Nanobody mutations at the surface of a bacterial DNA breaking-rejoining protein

The target is a bacterial protein annotated as a DNA breaking-rejoining protein, and the starting design is a 121-residue nanobody.

Target sequence: MTRLFLSLVAALLAANTVLADDIRTERVRFHKGASSATVEGRIRGYESVDYLLGAREGQLMNVSMATDNRSNYFNVIAPGKTNEAMFIGSISGNQFEGTLPASGDYKIRVYLMRNAARRDEAAKYRLEMIVN

Starting nanobody: QVQLVETGGGSVQAGDSLTLSCAASERIDSFAALGWYRQVPGKEREPVAALYVSSGFTNYADSVEGRFTISRDNAKNTMYLRMSSLKPEDTAVYYCAAAYRPWSPGSEDYWGQGTQVTVSS

Here is the predicted structure of the unmutated complex.
């Protein structure tokens, strides 16, 4: 397990920048030789989770999510971007397919839309991720 | 708060074309993404088309690809959905949507009130 002082500093900086958002980070790991992974999770209110997925430029990524809350979506954020998303689930739906523009760690950010978050709603979800 | 207002809905025959407009109360080029959803009574809203403002990337639902085109006119502060080769299955209430700043959890989306499109055989 690599805990980094930089990780704590990054979390602190994120907390100081724009919003008091509660973002967890979890690394996605494929079985060796596998090209897909599935995670199950839950969030409530303004909580969100960034799933880190290492990938290379030119690979095809597929991400889909099943959820029990219709306000639960995900965004895809390319390596090196902090807040600019290449895919916005609340506009495009809970299915993403795209050829990747860069190599590095992609963030798949799972969240609840603002009105549902304000009402302290919860979501249980299943996220499928494929990189070929 | 951003307000979005759809116009251009109506009744047409199969094979016809129709263009929906969505006027925004703020500059359309300040959004990160623009989109159209539709809803048939008794079903969930489904995405129809999306346009990502910085990249110009567009995507479409499989059922409308090749027939519908999302676009915008920054000068008129308006986005559009041009629908051609309409089918009875396209009958729905159409909603425009915009994401202003998708960089934080709980991103704000703005939605219109909807406009009815009815396609007769």
């Amino acid at each position: 397990m690599t805990r980094l002082f930089l990780s704590l500093v990054a979390a602190l900086l994120a907390a100081n920048t724009v919003l008091a958002d509660d973002i967890r980070t979890e690394r996605v790991r494929f079985h060796k030789g596998a090209s897909s992974a599935t995670v199950e999770g839950r969030i409530r209110g303004y909580e969100s989770v960034d799933y880190l997925l290492g990938a290379r430029e030119g690979q095809l990524m597929n991400v889909s999510m099943a959820t029990d809350n219709r306000s639960n979506y995900f965004n895809v954020i390319a390596p090196g971007k902090t807040n600019e998303a290449m895919f916005i689930g609340s506009i495009s739906g809970n299915q993403f397919e795209g050829t990747l523009p860069a190599s590095g760690d992609y963030k798949i950010r799972v969240y609840l839309m603002r009105n549902a978050a304000r009402r302290d709603e919860a979501a249980k979800y299943r996220l499928e991720m494929i990189v070929n | 708060q951003v307000q979005l207002v759809e116009t251009g809905g109506g009744s047409v025959q199969a094979g016809d074309s129709l263009t929906l407009s969505c006027a925004a109360s703020e500059r359309i080029d300040s959004f990160a993404a623009l989109g159209w959803y539709r809803q048939v009574p008794g079903k969930e809203r489904e995405p129809v088309a999306a346009l990502y403002v910085s990249s110009g990337f567009t995507n479409y639902a499989d059922s409308v690809e090749g027939r519908f085109t999302i676009s915008r006119d920054n000068a008129k502060n308006t986005m559009y959905l041009r629908m051609s080769s309409l089918k009875p299955e396209d009958t729905a209430v159409y909603y425009c949507a915009a994401a202003y700043r998708p960089w934080s959890p709980g991103s704000e989306d703005y939605w219109g009130q909807g406009t009815q499109v009815t396609v007769s055989s």

Residues are numbered sequentially along each chain, without an antibody numbering scheme. All structures and binding effects here are predicted by computation, and none is measured in a laboratory.

The nanobody sits over a target strand, M86 to I88, and the short helical turn that follows it, G89 to S92. Its A33 (CDR1), Y37 (framework) and A99 (CDR3) pack on target I91, and Y37 also hydrogen-bonds to the target backbone at S90 and I91. Framework P47 rests on target S92, while Y52 in CDR2 lies along the strand. The rest of CDR3 spreads outward, reaching target N75, N83 and R109, the strand residues I23 and S48, and the pair M113 and R114.

Each mutant is made from, and compared with, the best design so far, called the working design.

1. D109T, in CDR3, is predicted to weaken binding. The nanobody's aspartate hydrogen-bonds to target S90 and packs on M113, whereas the mutant cannot be placed reliably on the target. Threonine can also form hydrogen bonds, but it is uncharged and branches close to the backbone, so it may not reproduce the carboxylate's bond to the serine.

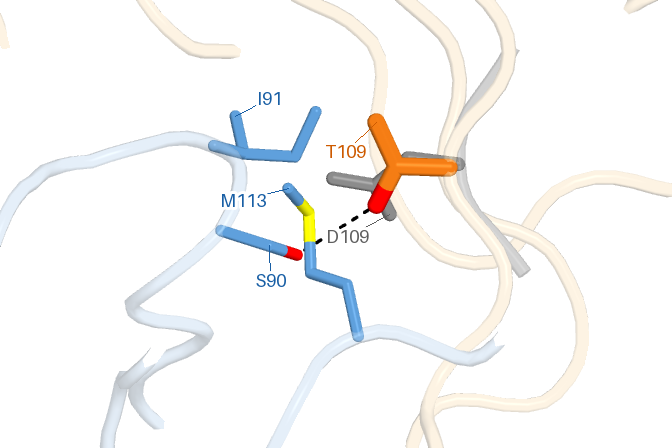
D109T beside target S90, I91 and M113, with the old side chain gray, the new one orange and the target's residues blue, as in all close-ups. The close-ups each come from a single predicted structure, whose polar contacts are dashed; only those that persist from model to model count as bonds in the text.

2. With P105L, also in CDR3, predicted affinity is lower. The proline packs on target I23 and S48, and the leucine mutant has no dependable binding geometry. Leucine keeps the hydrophobic character but gives up the ring that restrains the backbone, which may cost the loop its shape.

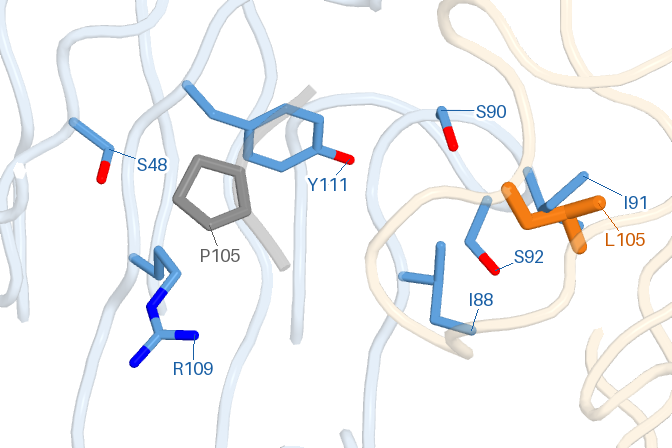
P105L laid onto the earlier design's pose, with target S48, I88, S90 to S92, R109 and Y111.

3. P105F is predicted to be deleterious. Proline's packing on target I23 and S48 again gives way to an uncertain model. Taken with leucine, this suggests that extra hydrophobic surface alone does not make up for the proline.

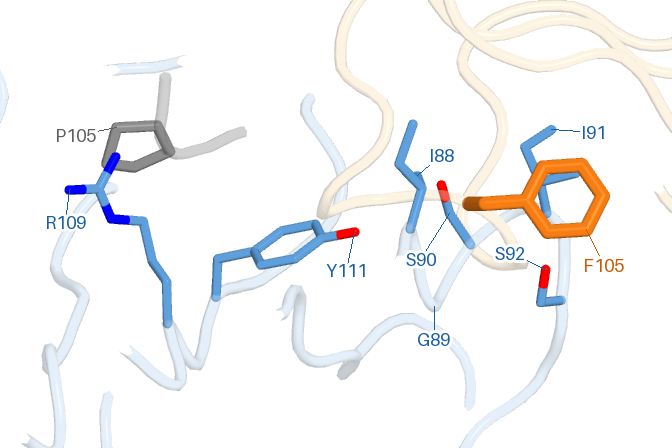
P105F superimposed on the earlier design's pose, with target I88 to S92, R109 and Y111.

4. S107R and D109E, together in CDR3, lower the predicted affinity. The serine only grazes target Y111, M113 and R114, while the aspartate bonds to S90. Arginine could be repelled by target R114, and glutamate keeps the charge but may overshoot S90. The mutant's position is unresolved, and neither mutation can be singled out.

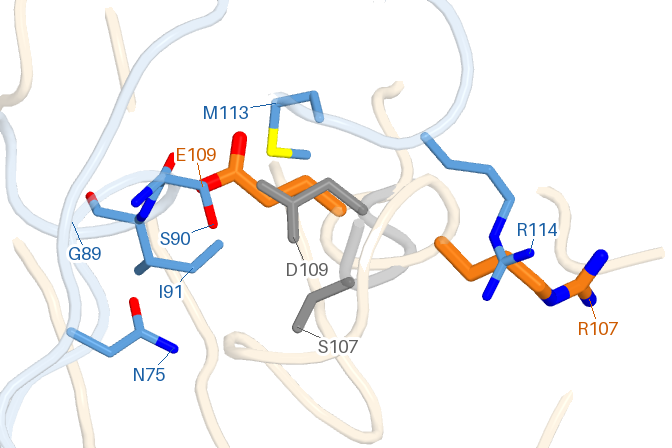
D109E and S107R laid onto the earlier design's pose, with target N75, G89 to I91, M113 and R114.

5. G106Q, in CDR3, is predicted to weaken binding. The glycine lies at the edge of contact with target L112, M113 and R114, and no trustworthy complex emerges for glutamine. With so little contact to lose, the cause may lie in the loop itself, since glycine allows backbone angles that other residues resist.

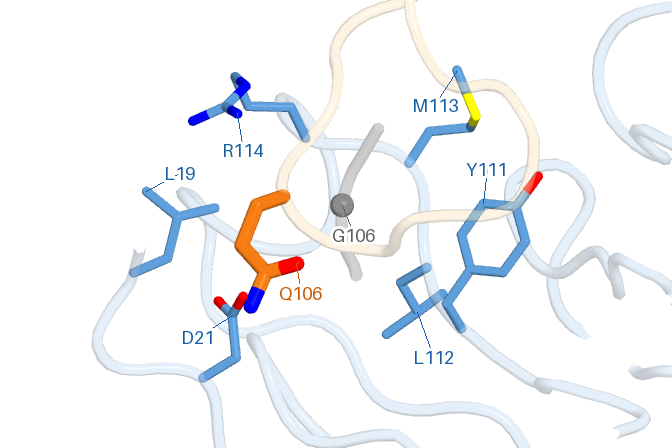
G106Q on the earlier design's pose, with target D21 and Y111 to R114 among the residues drawn.

6. Predicted affinity is lower for A33Y, in CDR1. The alanine's methyl group packs on target I91, and the tyrosine mutant finds no settled position. An aromatic ring probably crowds the space that this isoleucine occupies against the nanobody.

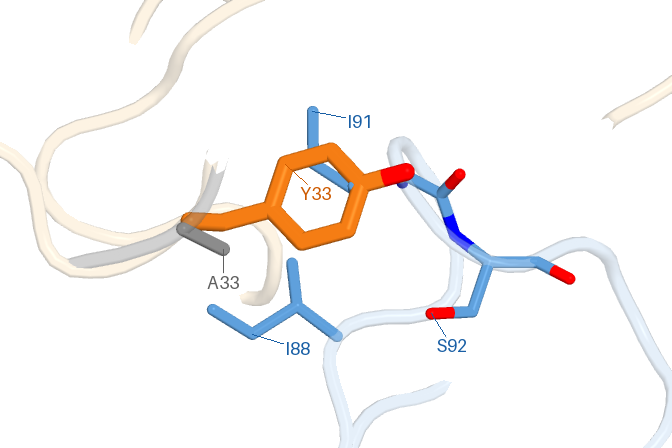
A33Y laid onto the earlier design's pose, with target I88, I91 and S92.

7. The CDR3 pair W103S and D109V is predicted to be deleterious. The tryptophan packs on target N83 and bonds through its backbone to R109. Serine removes most of that packing surface, while valine lacks the polar group with which D109 bonds to target S90. Either loss could matter, and the modelled complex is too uncertain to separate them.

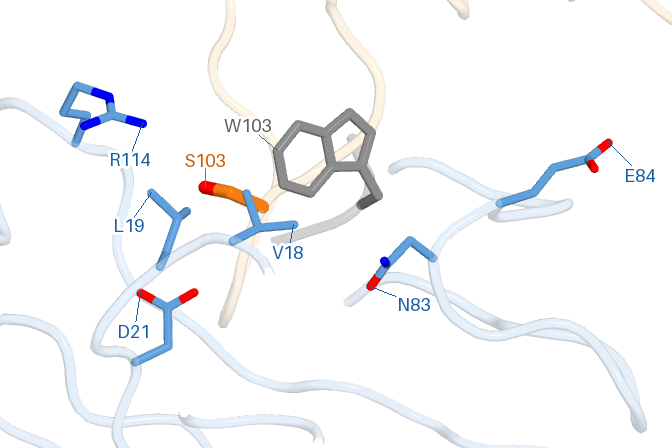
W103S on the earlier design's pose, with target V18, L19, D21, N83, E84 and R114.

8. A50M in CDR2, combined with S104W in CDR3, is predicted to weaken binding. Both original residues make only slight contact, the alanine with target I91 and S92 and the serine with R109. The mutant does not dock convincingly, perhaps because one or both larger side chains lack room. A light contact need not mean an empty pocket.

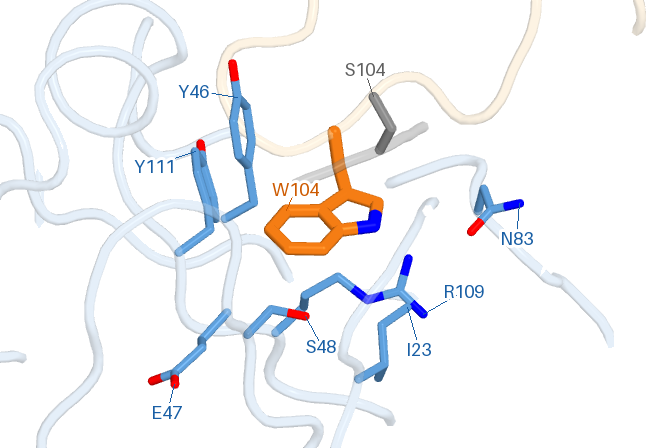
S104W with target I23, Y46 to S48, N83, R109 and Y111.

9. A98W, at the base of CDR3, is predicted to strengthen binding. Like the alanine, the tryptophan only brushes target I91. Nearby, nanobody Y37 gains packing on target S90 and loses its hydrogen bond to the I91 backbone. These contacts do not clearly explain the gain, though the ring may support neighboring nanobody residues and shift the fit. A98W is carried forward in the working design.

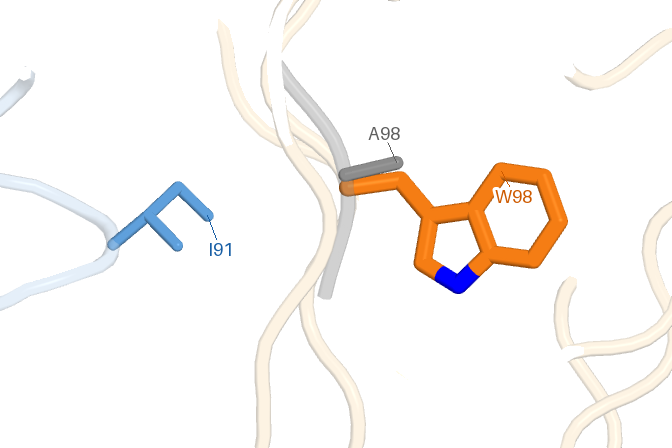
A98W beside target I91.

10. With Y52R in CDR2 and P102L in CDR3, predicted affinity is much lower. In the working design, the tyrosine packs on target F87 and I88 and hydrogen-bonds to the I88 backbone and to S92, while the proline also packs on I88. The mutant has no reliable placement. A flexible, charged arginine seems ill suited to this hydrophobic strand, and leucine may loosen CDR3, but their effects cannot be separated.

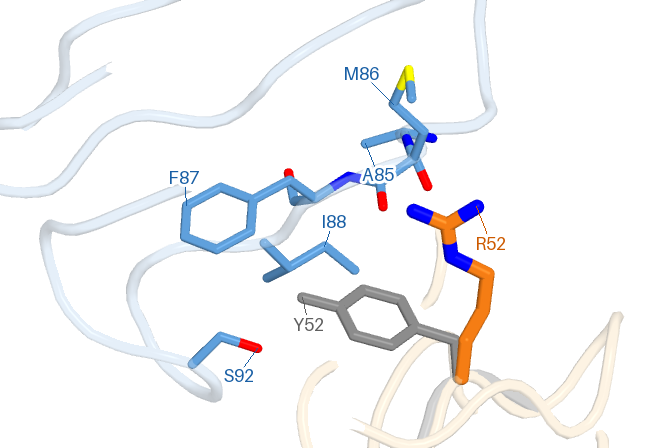
Y52R laid onto the earlier design's pose, with target A85 to I88 and S92.

11. F57R, in CDR2, is predicted to be strongly deleterious. The phenylalanine has no persistent contact with the target, yet the arginine mutant cannot be positioned with confidence. Contacts do not explain this result. One possibility is that the ring helps hold CDR2 in shape.

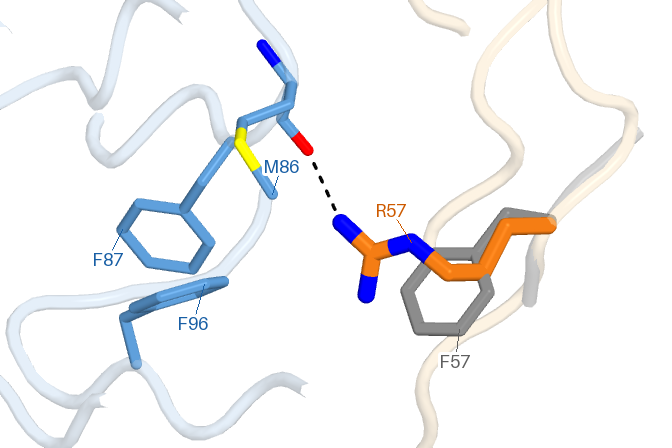
F57R with target M86, F87 and F96.

12. A50K in CDR2 and D109R in CDR3 are together predicted to weaken binding greatly. The alanine now packs on target S92, and the aspartate still engages S90 and M113. No credible complex forms in the model. Lysine may be too long for the space by S92, and arginine reverses the aspartate's charge not far from target R114, so either could be responsible.

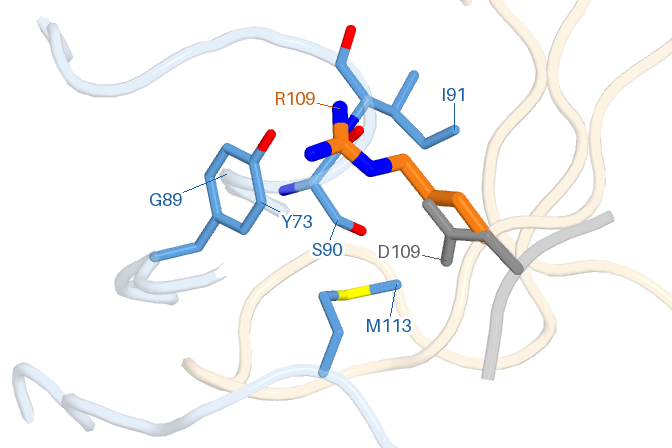
D109R on the earlier design's pose, with target Y73, G89 to I91 and M113.

13. Predicted affinity is far lower for E108Y, in CDR3. The glutamate packs on target R114 and forms a salt bridge with it, while the tyrosine mutant's placement is uncertain. An aromatic ring can stack on arginine but cannot balance its charge, which suggests that the ion pair matters in this arrangement of the loop.

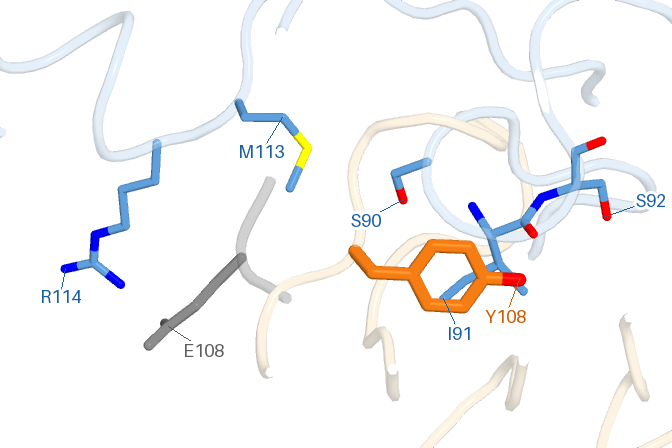
E108Y laid onto the earlier design's pose, with target S90 to S92, M113 and R114.

14. Y52G is predicted to weaken binding sharply. Glycine removes the CDR2 side chain that covers target F87 and I88 and supplies hydrogen bonding at I88 and S92, and the model no longer settles on a complex. Because this mutation stands alone, it is direct evidence for the tyrosine's importance, probably as both a packing surface and a polar anchor.

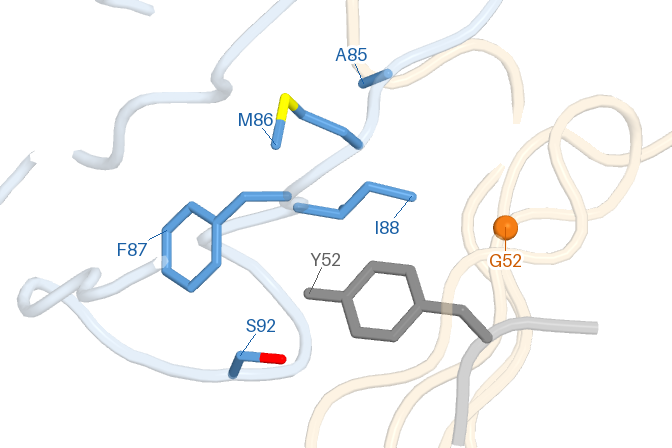
Y52G with target A85 to I88 and S92.

15. G35I, in CDR1, gives much lower predicted affinity. The glycine makes only glancing contact with target I91, and the isoleucine mutant has no well-defined bound position. As with A33Y, added bulk probably takes up room that the target's isoleucine needs.

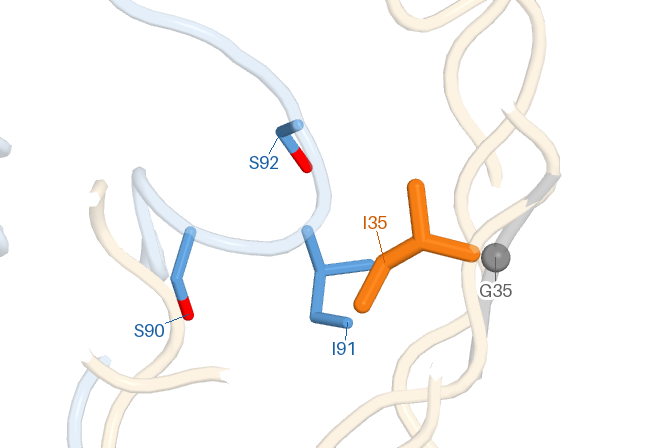
G35I superimposed on the earlier design's pose, with target S90, I91 and S92.

16. P105H and S107Y, together in CDR3, are predicted to strengthen binding greatly. In the working design, the proline only skims target I23, Y46 and S48. The histidine packs on D21, I23 and Y46 and hydrogen-bonds to the Y46 backbone. At 107, serine's packing on target Y111 and backbone bond with R114 give way to tyrosine's packing on I88 and hydrogen bond to the A85 backbone. Nanobody W103 also gains packing on target Y46 and R114, and the S104 backbone bonds to target R109, so the loop appears to rearrange.

Both new rings combine packing with hydrogen bonding, which leucine and phenylalanine side chains at 105 cannot do. Those mutants lacked A98W and S107Y, however, so the gain belongs to the pair, and both mutations are kept.

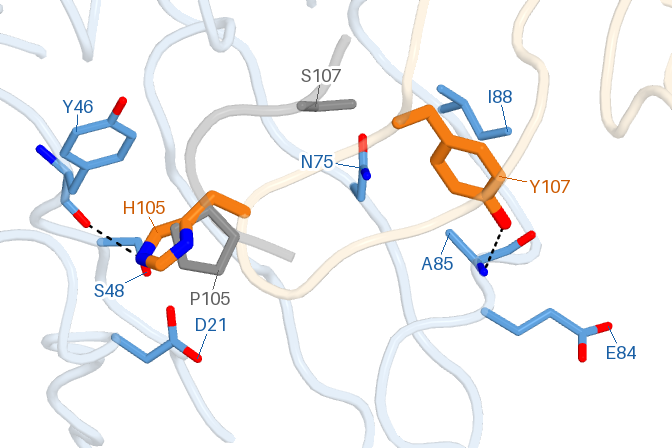
P105H and S107Y with target D21, Y46, S48, N75, E84, A85 and I88.

The best design overall carries A98W, P105H and S107Y. Its predicted affinity is far higher than that of the starting design, although the modelled interface is only moderately certain.

Final nanobody: QVQLVETGGGSVQAGDSLTLSCAASERIDSFAALGWYRQVPGKEREPVAALYVSSGFTNYADSVEGRFTISRDNAKNTMYLRMSSLKPEDTAVYYCAWAYRPWSHGYEDYWGQGTQVTVSS

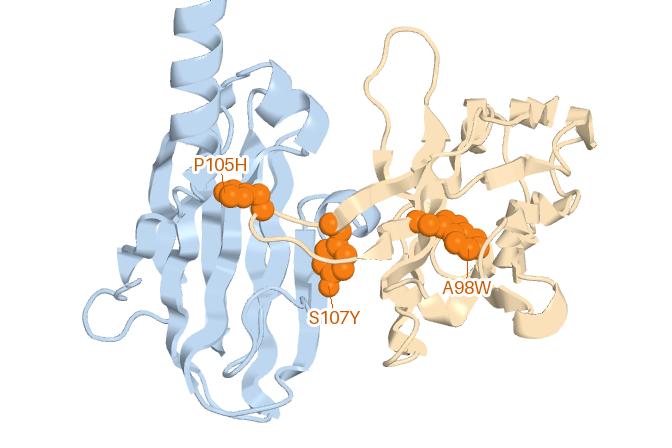
The whole final complex, with the target pale blue, the nanobody pale orange and the side chains that differ from the start as orange spheres.

The predictions favor a binder that encloses the target's M86 to S92 segment without crowding it. Target I91 is held by nanobody A33, Y37 and A99, with small residues preferred at 33 and 35 and perhaps at 50. Tryptophan is favored at 98, apparently for indirect reasons. The target strand suits tyrosine at nanobody position 52, whose ring covers hydrophobic side chains while its hydroxyl offers hydrogen bonding. Aspartate at 109 remains the preferred partner for target S90 and M113.

Further out, the predictions favor rings that can also hydrogen-bond: H105 against target D21, I23 and Y46, paired with Y107 against A85 and I88, and accompanied by W103 on Y46 and R114. They also support keeping nanobody F57, G106 and E108, although the E108 salt bridge is not among the final design's main contacts. The changes to avoid are bulk at 33 and 35, purely hydrophobic replacements at 105, and loss of Y52 or D109. Every mutant that introduces arginine or lysine also has lower predicted affinity, though most carry a second mutation and so do not isolate the effect of charge.